The target was PTS lactose/cellobiose transporter subunit IIA from Holdemania.

Target sequence: MTAEQLEEICFQIITYAGEARSCFIEALRHAKDADKTKARALLAEGNQHLIEAEKVHMQLIQREANDEPVEIKMILMHAEDLMMSADTIHILIEELIPLL

Starting nanobody, numbered sequentially along the chain: EVQLVESGGRLVRTGGSLRLSCAASGYKKEVTFTGWFRQAPGKEREVVAAIRFGHVNWWYADSVKGRFTISRDNAKNTVYLQMNSLKPEDTAVYYCARVAEGHDNAYRSGTPWYWGQGTQVTVSS

Predicted complex (target, then binder):
């Protein structure tokens, strides 16, 4: 994997995970206003973005599984952090919405 | 000591179905990643399906999506791969794997991967 290929993977993860996270947070805002139909639509949209981030991220998992680890750089650390943030927010908001 | 044992690989015809099992023993702590990989002769290991902590949807490679289904039985500490509509291109040794630490931190130094010994799946034309 070239440095340019790794950078592209990281930008894709950041983009998809950021979009997912935004959708999940907005879903909570609509649920607080008793618009659970819009909230569920935003959860579904966010989950679709998260699925796309996971597809790209799995390329890194496959490299590690073949003993070809990627170089750790700040952009990779940011991509990983944002994806884990989106996953965590997704779980929490799915548990919170039914309580509202 | 963690041990993973795959079973269920055999010869099947194109269009057939097969179910693989991966039983774990030794360490029973919850895992953050478990998945199925395959390796055809002369090729790298390819991830085909995975279960990740905190995800509602399981992950599948595009080449198997809609045909393969991963599942688990936590009481038996066993992960399954249901393979339908098999093609000759699915011929490979299938391995299960686990990572016992972190959220998909498999590429971090020092994170242990646990692998089974593999089970051969052969799909005839």
């Amino acid at each position: 994997m070239t440095a340019e290929q790794l950078e592209e993977i990281c930008f894709q993860i950041i983009t998809y995970a950021g979009e997912a996270r935004s959708c999940f947070i907005e879903a909570l805002r609509h649920a607080k206003d008793a618009d659970k139909t819009k909230a569920r639509a935003l959860l579904a949209e966010g989950n679709q973005h998260l699925i796309e981030a996971e597809k790209v991220h799995m390329q890194l998992i496959q490299r590690e599984a073949n003993d070809e680890p990627v170089e750790i750089k700040m952009i990779l650390m940011h991509a990983e952090d944002l994806m884990m943030s989106a996953d965590t927010i997704h779980i929490l908001i799915e548990e919170l919405i039914p309580l509202l | 000591e963690v041990q993973l044992v795959e079973s269920g690989g055999r010869l099947v015809r194109t269009g057939g179905s097969l179910r693989l099992s991966c039983a774990a023993s030794g360490y029973k702590k919850e895992v953050t990643f478990t998945g199925w990989f395959r390796q055809a002769p002369g090729k790298e290991r390819e991830v085909v399906a995975a279960i990740r902590f905190g995800h509602v949807n399981w992950w599948y490679a595009d080449s198997v999506k809609g045909r393969f289904t991963i599942s688990r039985d936590n009481a038996k500490n066993t992960v399954y791969l249901q393979m339908n509509s098999l093609k000759p291109e699915d011929t490979a040794v299938y391995y299960c794997a686990r990572v016992a630490e972190g959220h998909d931190n498999a590429y971090r130094s020092g994170t242990p991967w646990y692998w089974g010994q593999g089970t051969q799946v052969t799909v005839s034309s």

All structures and outcomes here were computed, so every statement about affinity is a prediction with no measurement behind it.

## Mutant 1: D104N

D104, in the binder's CDR3, only grazed target H57, I61 and E80. Replacing it with the amide left predicted affinity about the same. N104 rested against target M84, while binder W59 lost contact with target E54. Removing this peripheral charge apparently mattered little, and the substitution was not kept.

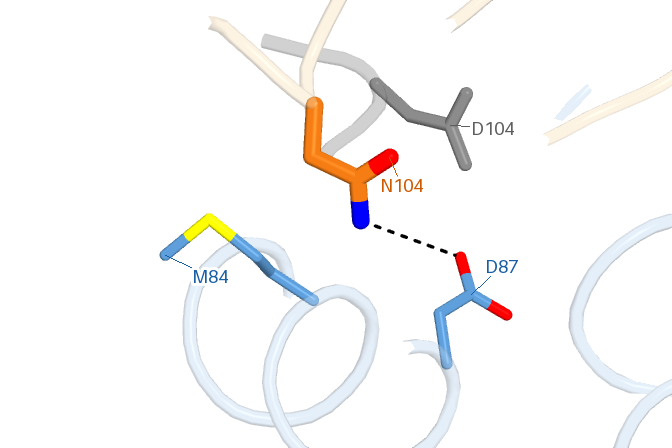
D104N near target M84 and D87, with the old side chain in gray, the new one in orange and target residues in blue. Only one of the repeated predictions is pictured each time, with dashes for its possible hydrogen bonds; some don't hold up in repeat predictions, and the text doesn't count them.

## Mutant 2: Y107F

Y107 in CDR3 lay against target E64 and E80, hydrogen bonding to the latter. Without its hydroxyl, predicted affinity was essentially unchanged. F107 contacted target H57, I61 and E80, suggesting that the hydrogen bond was either dispensable or offset by the new packing.

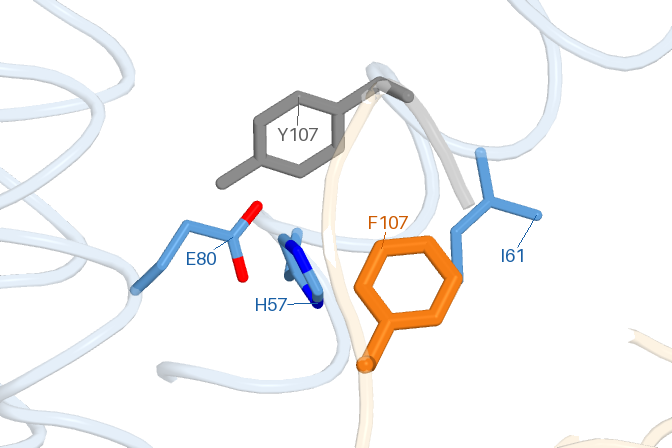
Y107F beside target H57, I61 and E80.

## Mutant 3: G54N+H103Y

Neither G54 in CDR2 nor H103 in CDR3 had a consistent target partner. Predicted affinity held level. N54 brushed target I91, and Y103 remained unengaged. Binder R52 gained contact with target E54 as binder W59 lost it, and binder H55 lost its hydrogen bond to target D87, a reshuffling with no evident net benefit.

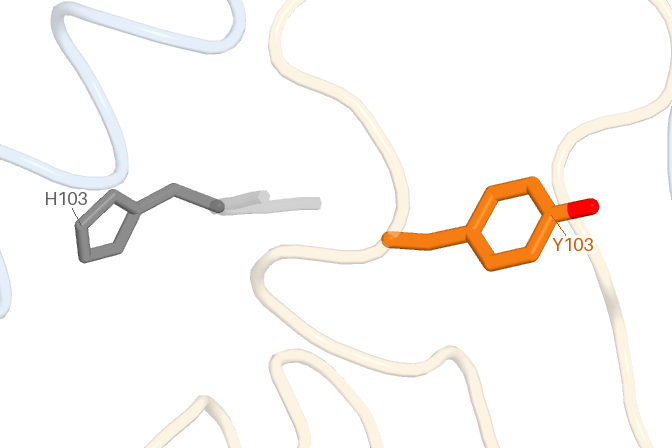
H103Y, with no target residue near enough to draw.

## Mutant 4: H103I

The same unengaged CDR3 histidine became isoleucine, with no appreciable change in predicted affinity. I103 found no lasting partner either. The bond from binder H55 to target D87 and the contact of binder W59 with target E54 again disappeared, so neither seemed essential.

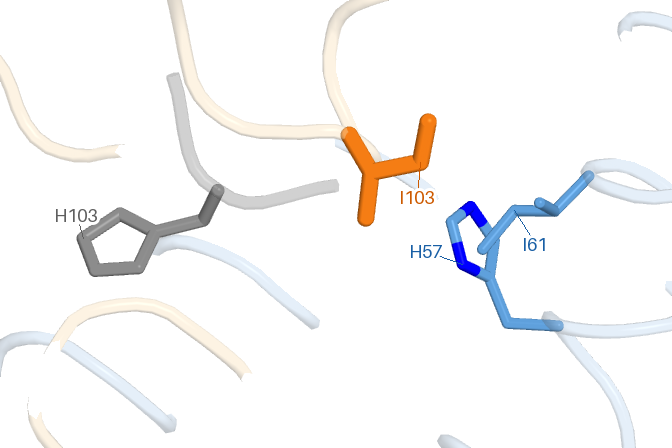
H103I with target H57 and I61.

## Mutant 5: N57I

N57 in CDR2 lightly touched target N47 and I51. Isoleucine gave about the same predicted affinity, although it settled against target L50 and E54. Extra nonpolar contact alone was apparently insufficient on this partly acidic surface. The starting nanobody remained the best design so far.

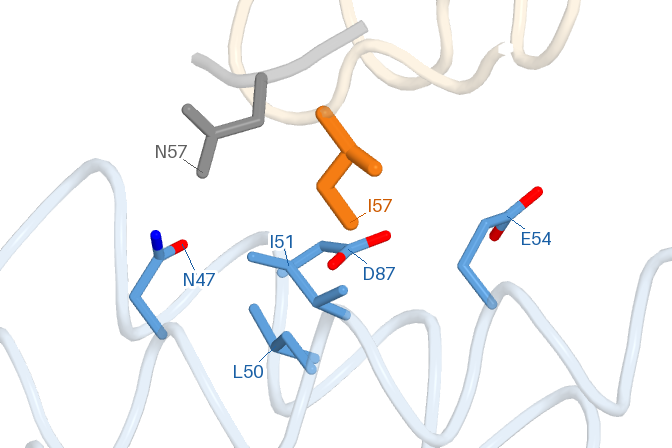
N57I among target N47, L50, I51, E54 and D87.

## Mutant 6: Y107A+S109V

In CDR3, Y107 contacted target E64 and E80, whereas S109 had no regular partner. Predicted affinity increased, and this pair was carried forward as the best design so far.

The binder shifted, placing A107 against target I61. V109 nestled among target L60, E64, V70, I72, L76 and E80, with a backbone hydrogen bond to E80. Binder R52, W59 and R108 gained contacts with target E54, K55 and E80, respectively, while binder F33 left target I61 and binder W113 left target E64. Removing the ring may have let valine reach a largely hydrophobic patch, though neither substitution was tested alone.

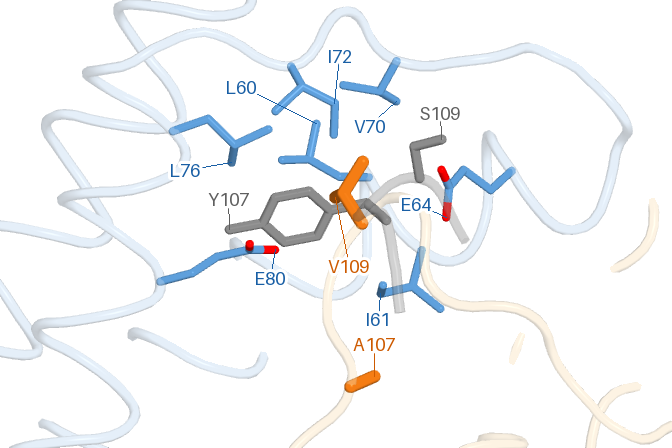
Y107A+S109V with target L60, I61, E64, V70, I72, L76 and E80.

## Mutant 7: R108H

R108 in CDR3 now lay along target E80 and M84 and formed salt bridges with E80 and D81. Histidine decreased predicted affinity. H108 still touched target E80 and hydrogen bonded to it, but the salt bridges were gone, as was binder V109's backbone bond to that glutamate. A shorter, mostly neutral side chain probably served this acidic pair less well.

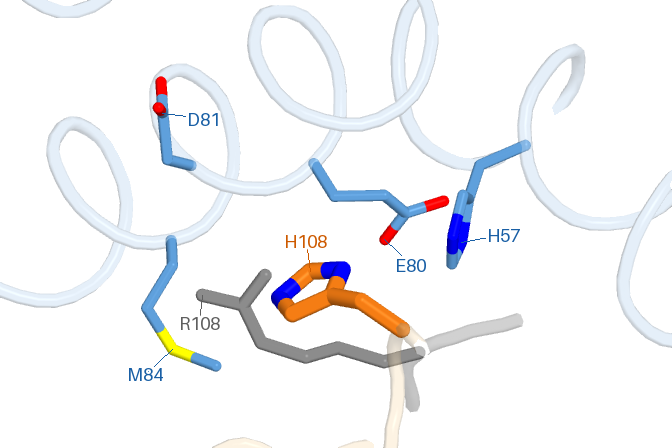
R108H near target H57, E80, D81 and M84.

## Mutant 8: K29L+N105D

K29 in CDR1 made no persistent contact, while N105 in CDR3 hydrogen bonded to target D87 and T88. Predicted affinity decreased sharply, and the binder could not be placed reliably. A carboxylate facing target D87 would plausibly be repelled, but an effect of K29L could not be excluded.

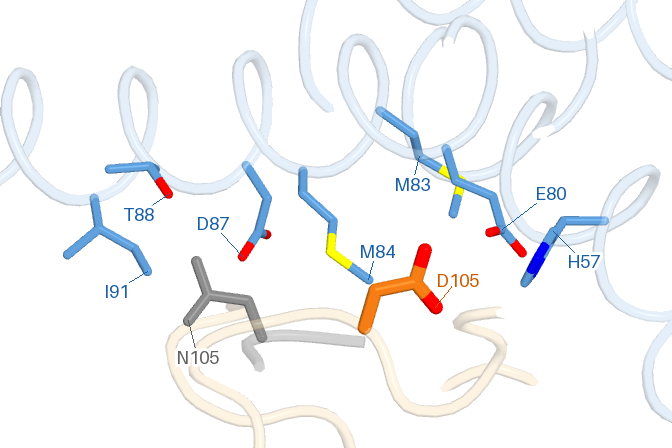
N105D overlaid on the earlier pose, near target M84, D87, T88 and I91.

## Mutant 9: R52Y+N57R+W113L

In CDR2, R52 formed a salt bridge with target E54, and N57 hydrogen bonded to target N47 and touched I51. W113 in CDR3 leaned on target I61. Together the substitutions increased predicted affinity, and all three entered the best design so far.

Y52 lay against target E54 and M58. R57 stretched along target N47, L50, I51 and E54, making salt bridges with E54 and D87 and a hydrogen bond to H90. Binder L113 only skimmed target I61. Moving the positive charge to where it reached both acids was a plausible source of the gain, although the individual contributions were not separated.

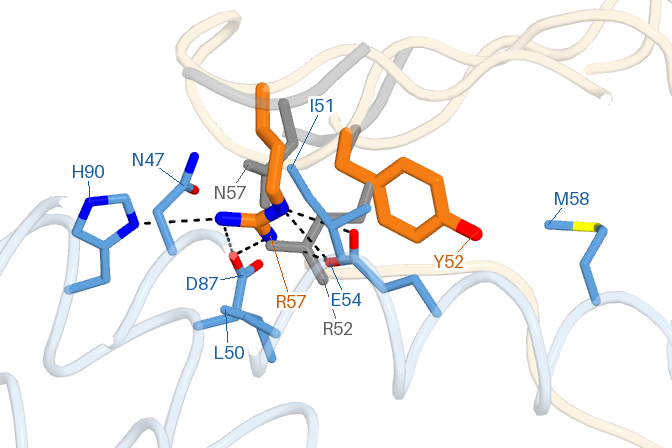
R52Y+N57R with target N47, L50, I51, E54, M58, D87 and H90.

## Mutant 10: T111L

T111 in CDR3 had no sustained contact with the target. With leucine there, predicted affinity increased, making this the best design so far. L111 did not engage the target either, and binder F53 lost its packing against target D87. The contacts did not explain the improvement.

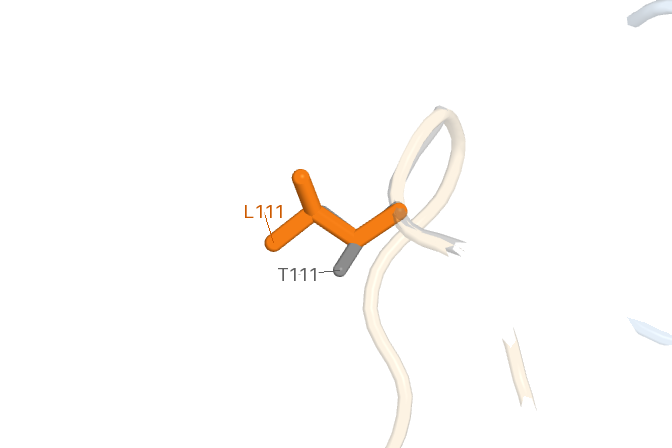
T111L, with no target residue within drawing distance.

## Mutant 11: Y52N+W59H+R108Y

In CDR2, Y52 touched target E54, and W59 covered target I51, K55 and M58. Binder R108 lay against target E80 and paired with D81. The result was a decrease in predicted affinity. N52 scarcely reached target E54, H59 contacted target I51 and hydrogen bonded to E54, and Y108 retained target E80 without the salt bridge. Reduced CDR2 packing and the lost charge could both have contributed.

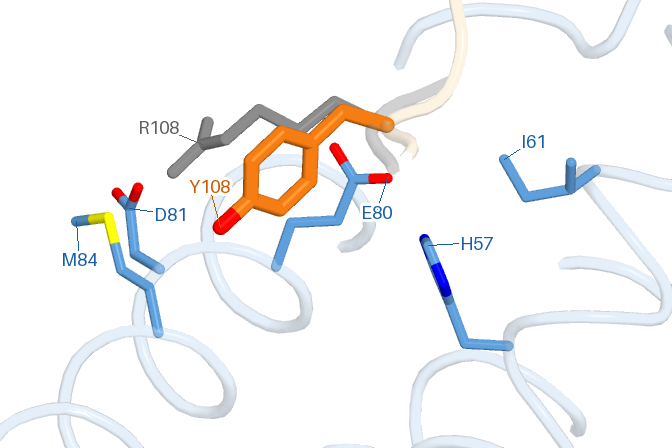
R108Y beside target H57, I61, E80, D81 and M84.

## Mutant 12: F53W+H55G+A107D

In CDR2, F53 grazed target D87 and I91, and H55 grazed target H90 and I91. A107 in CDR3 sat against target I61. Predicted affinity decreased greatly. In a shifted pose, W53 met target M84 and D87, but G55 and D107 had no stable partners, and binder R57 and W59 both left target I51. Aspartate probably suited the nonpolar contact at 107 poorly, though the CDR2 changes may also have mattered.

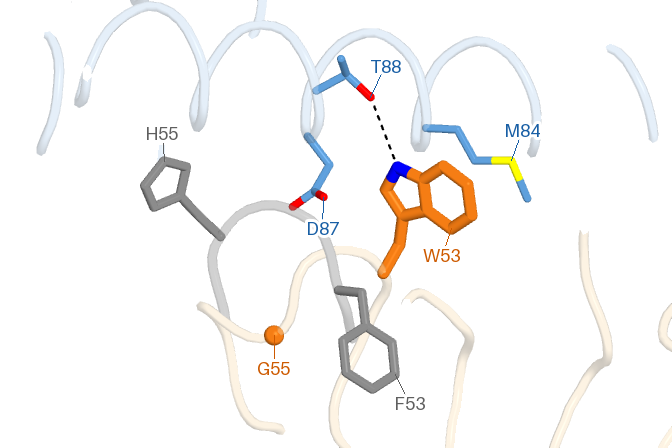
F53W+H55G near target M84, D87 and T88.

## Mutant 13: R108T

Binder R108, the partner of target E80 and D81, was replaced alone by threonine. A large decrease in predicted affinity followed. T108 made only glancing contact with target H57 and E80, and over in CDR2, R57 lost target N47, I51 and H90. Since histidine had cost less in an earlier background, reach as well as charge seemed to count at 108.

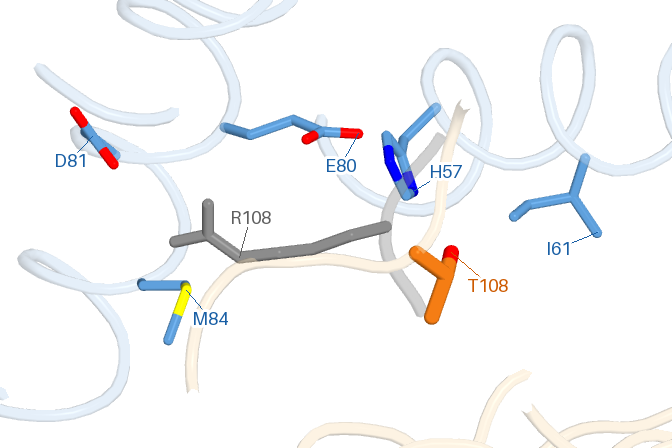
R108T with target H57, I61, E80, D81 and M84.

## Mutant 14: N105G+A106D+G110E

Within CDR3, N105 hydrogen bonded to target D87, A106 touched target M84, and the G110 backbone bonded to target E64. Predicted affinity decreased steeply, leaving no trustworthy model of the complex. Possible causes included adding carboxylates beside an acidic surface, deleting the amide at 105 and restricting the backbone at 110.

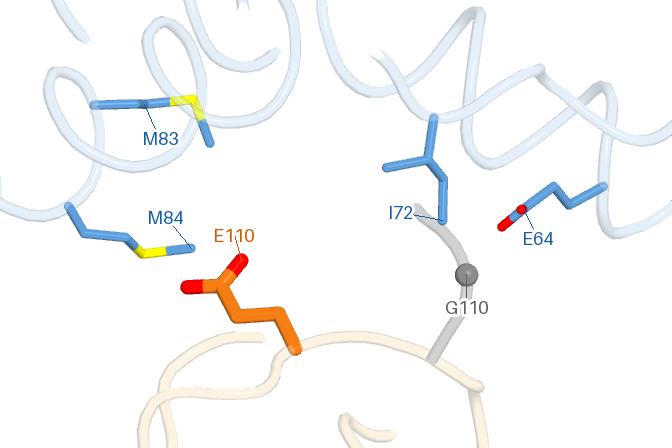
G110E overlaid on the earlier pose, with target E64, I72, M83 and M84.

## Mutant 15: G54S+R57N+R108T

Binder G54 brushed target I91, binder R57 bridged target E54 and D87, and binder R108 paired with target D81. This combination strongly decreased predicted affinity. The pose moved, with S54 skimming target D87 and I91, N57 holding only a hydrogen bond to target N47, and T108 just reaching target M77 and E80. Lost salt bridges were a likely cause, but R108T alone had already produced a large decrease.

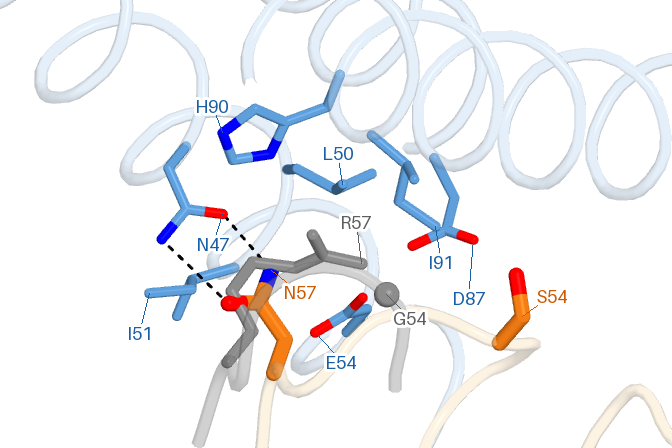
G54S+R57N among target N47, E54, D87, H90 and I91.

## Mutant 16: G54S+R57N+A107D

The same CDR2 pair was combined with replacement of A107, the CDR3 contact for target I61. Again predicted affinity decreased by a wide margin. In the displaced binder, N57 contacted target N47 and I51 without arginine's salt bridges, D107 was unengaged, and W59 lost target I51 and K55. Removing a positive charge while adding a negative one probably worked against this acidic site.

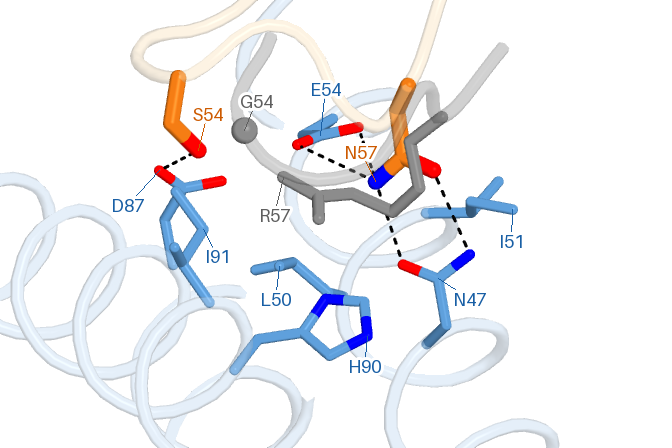
G54S+R57N beside target N47, L50, I51, E54 and D87.

## Mutant 17: Y52N+R108Y+V109K

Binder Y52 touched target E54, binder R108 engaged target E80 and D81, and binder V109 sat among target L60, E64, V70 and L76. Predicted affinity decreased severely, and no dependable pose emerged. Mutant 11 had shared Y52N+R108Y and suffered less, hinting that lysine was poorly tolerated in the hydrophobic patch, although the two mutants also differed at position 59.

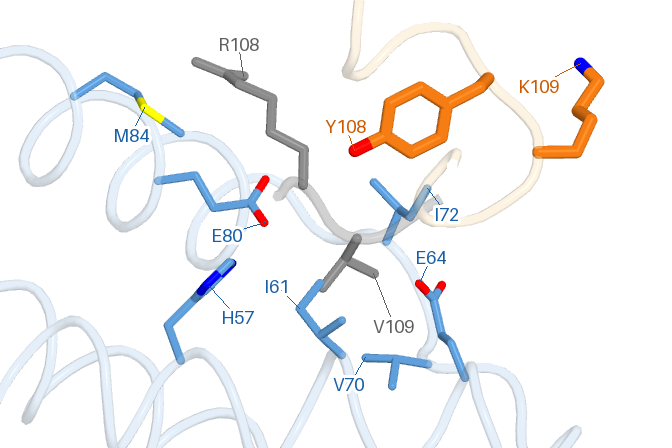
R108Y+V109K overlaid on the earlier pose, near target E64, V70, I72, E80 and M84.

## Mutant 18: G54S+E101L

G54 in CDR2 lay just within reach of target I91, and E101 in CDR3 had no consistent partner. The decrease in predicted affinity was large. S54 hydrogen bonded to target D87 and L101 grazed target M84, but the binder moved, and its W59, A107 and R108 lost packing against target I51, I61 and E80, respectively. Either substitution might have altered a loop's shape. G54N had been tolerated in mutant 3, so a strict need for glycine was not established.

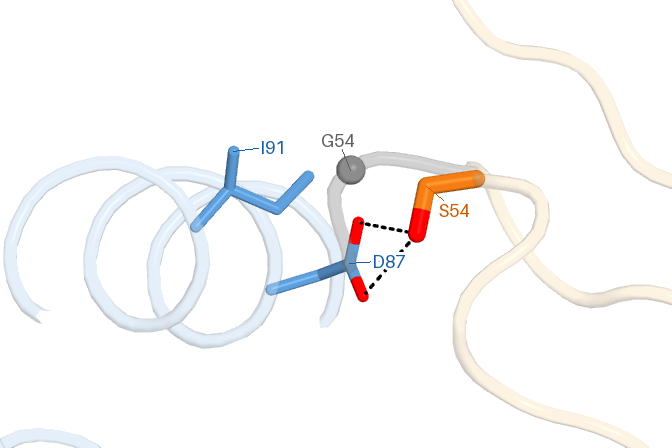
G54S next to target D87 and I91.

## Mutant 19: Y52H+R57K+W59Y

In CDR2, Y52 touched target E54, R57 linked target E54, D87 and H90, and W59 spanned target I51, K55 and M58. These substitutions decreased predicted affinity. H52 hydrogen bonded to target E54, but K57 kept only target L50 and the D87 salt bridge, and Y59 missed target I51. Lysine and tyrosine probably could not cover as much surface as arginine and tryptophan.

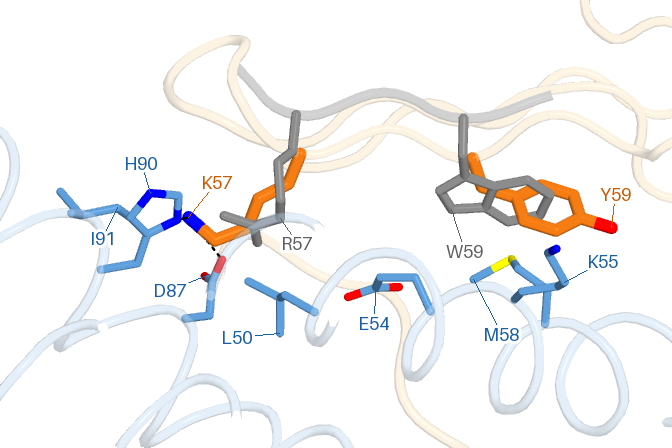
R57K+W59Y with target L50, E54, K55, M58, D87 and H90.

## The final design

Mutant 10 was the best overall, carrying R52Y+N57R+Y107A+S109V+T111L+W113L. Its predicted affinity had increased greatly over the start, and its interface was modelled with moderate confidence.

Final sequence: EVQLVESGGRLVRTGGSLRLSCAASGYKKEVTFTGWFRQAPGKEREVVAAIYFGHVRWWYADSVKGRFTISRDNAKNTVYLQMNSLKPEDTAVYYCARVAEGHDNAARVGLPLYWGQGTQVTVSS

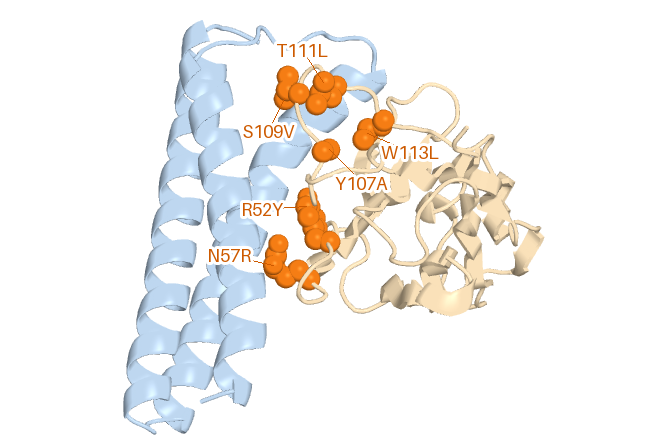
The whole final complex, with the target in pale blue, the binder in pale orange and the substituted side chains as orange spheres.

## What this target wanted

The predictions favored long, positively charged side chains facing the acids on the target's helices: binder R57 for target E54 and D87, and binder R108 for target E80 and D81. The evidence was most direct at 108, where both single replacements decreased predicted affinity.

They also favored compact nonpolar residues in CDR3, with A107 on target I61 and V109 among target L60, V70 and L76, and aromatics in CDR2, with Y52 on target E54 and W59 across target I51, K55 and M58. Binder N105, A106 and G110 added contacts to target D87, M84 and E64, while framework R45, V47 and Y60 supplied backbone hydrogen bonds. Leucine at 111 helped for no visible reason.

The predictions disfavored shortening the arginines, introducing acids at binder positions 105, 106, 107 or 110, and placing lysine at 109 or serine at 54, although most of that evidence came from combined substitutions. New contacts were not enough in themselves: framework F37 repeatedly gained them in mutants whose predicted affinity decreased as CDR2 and CDR3 lost theirs.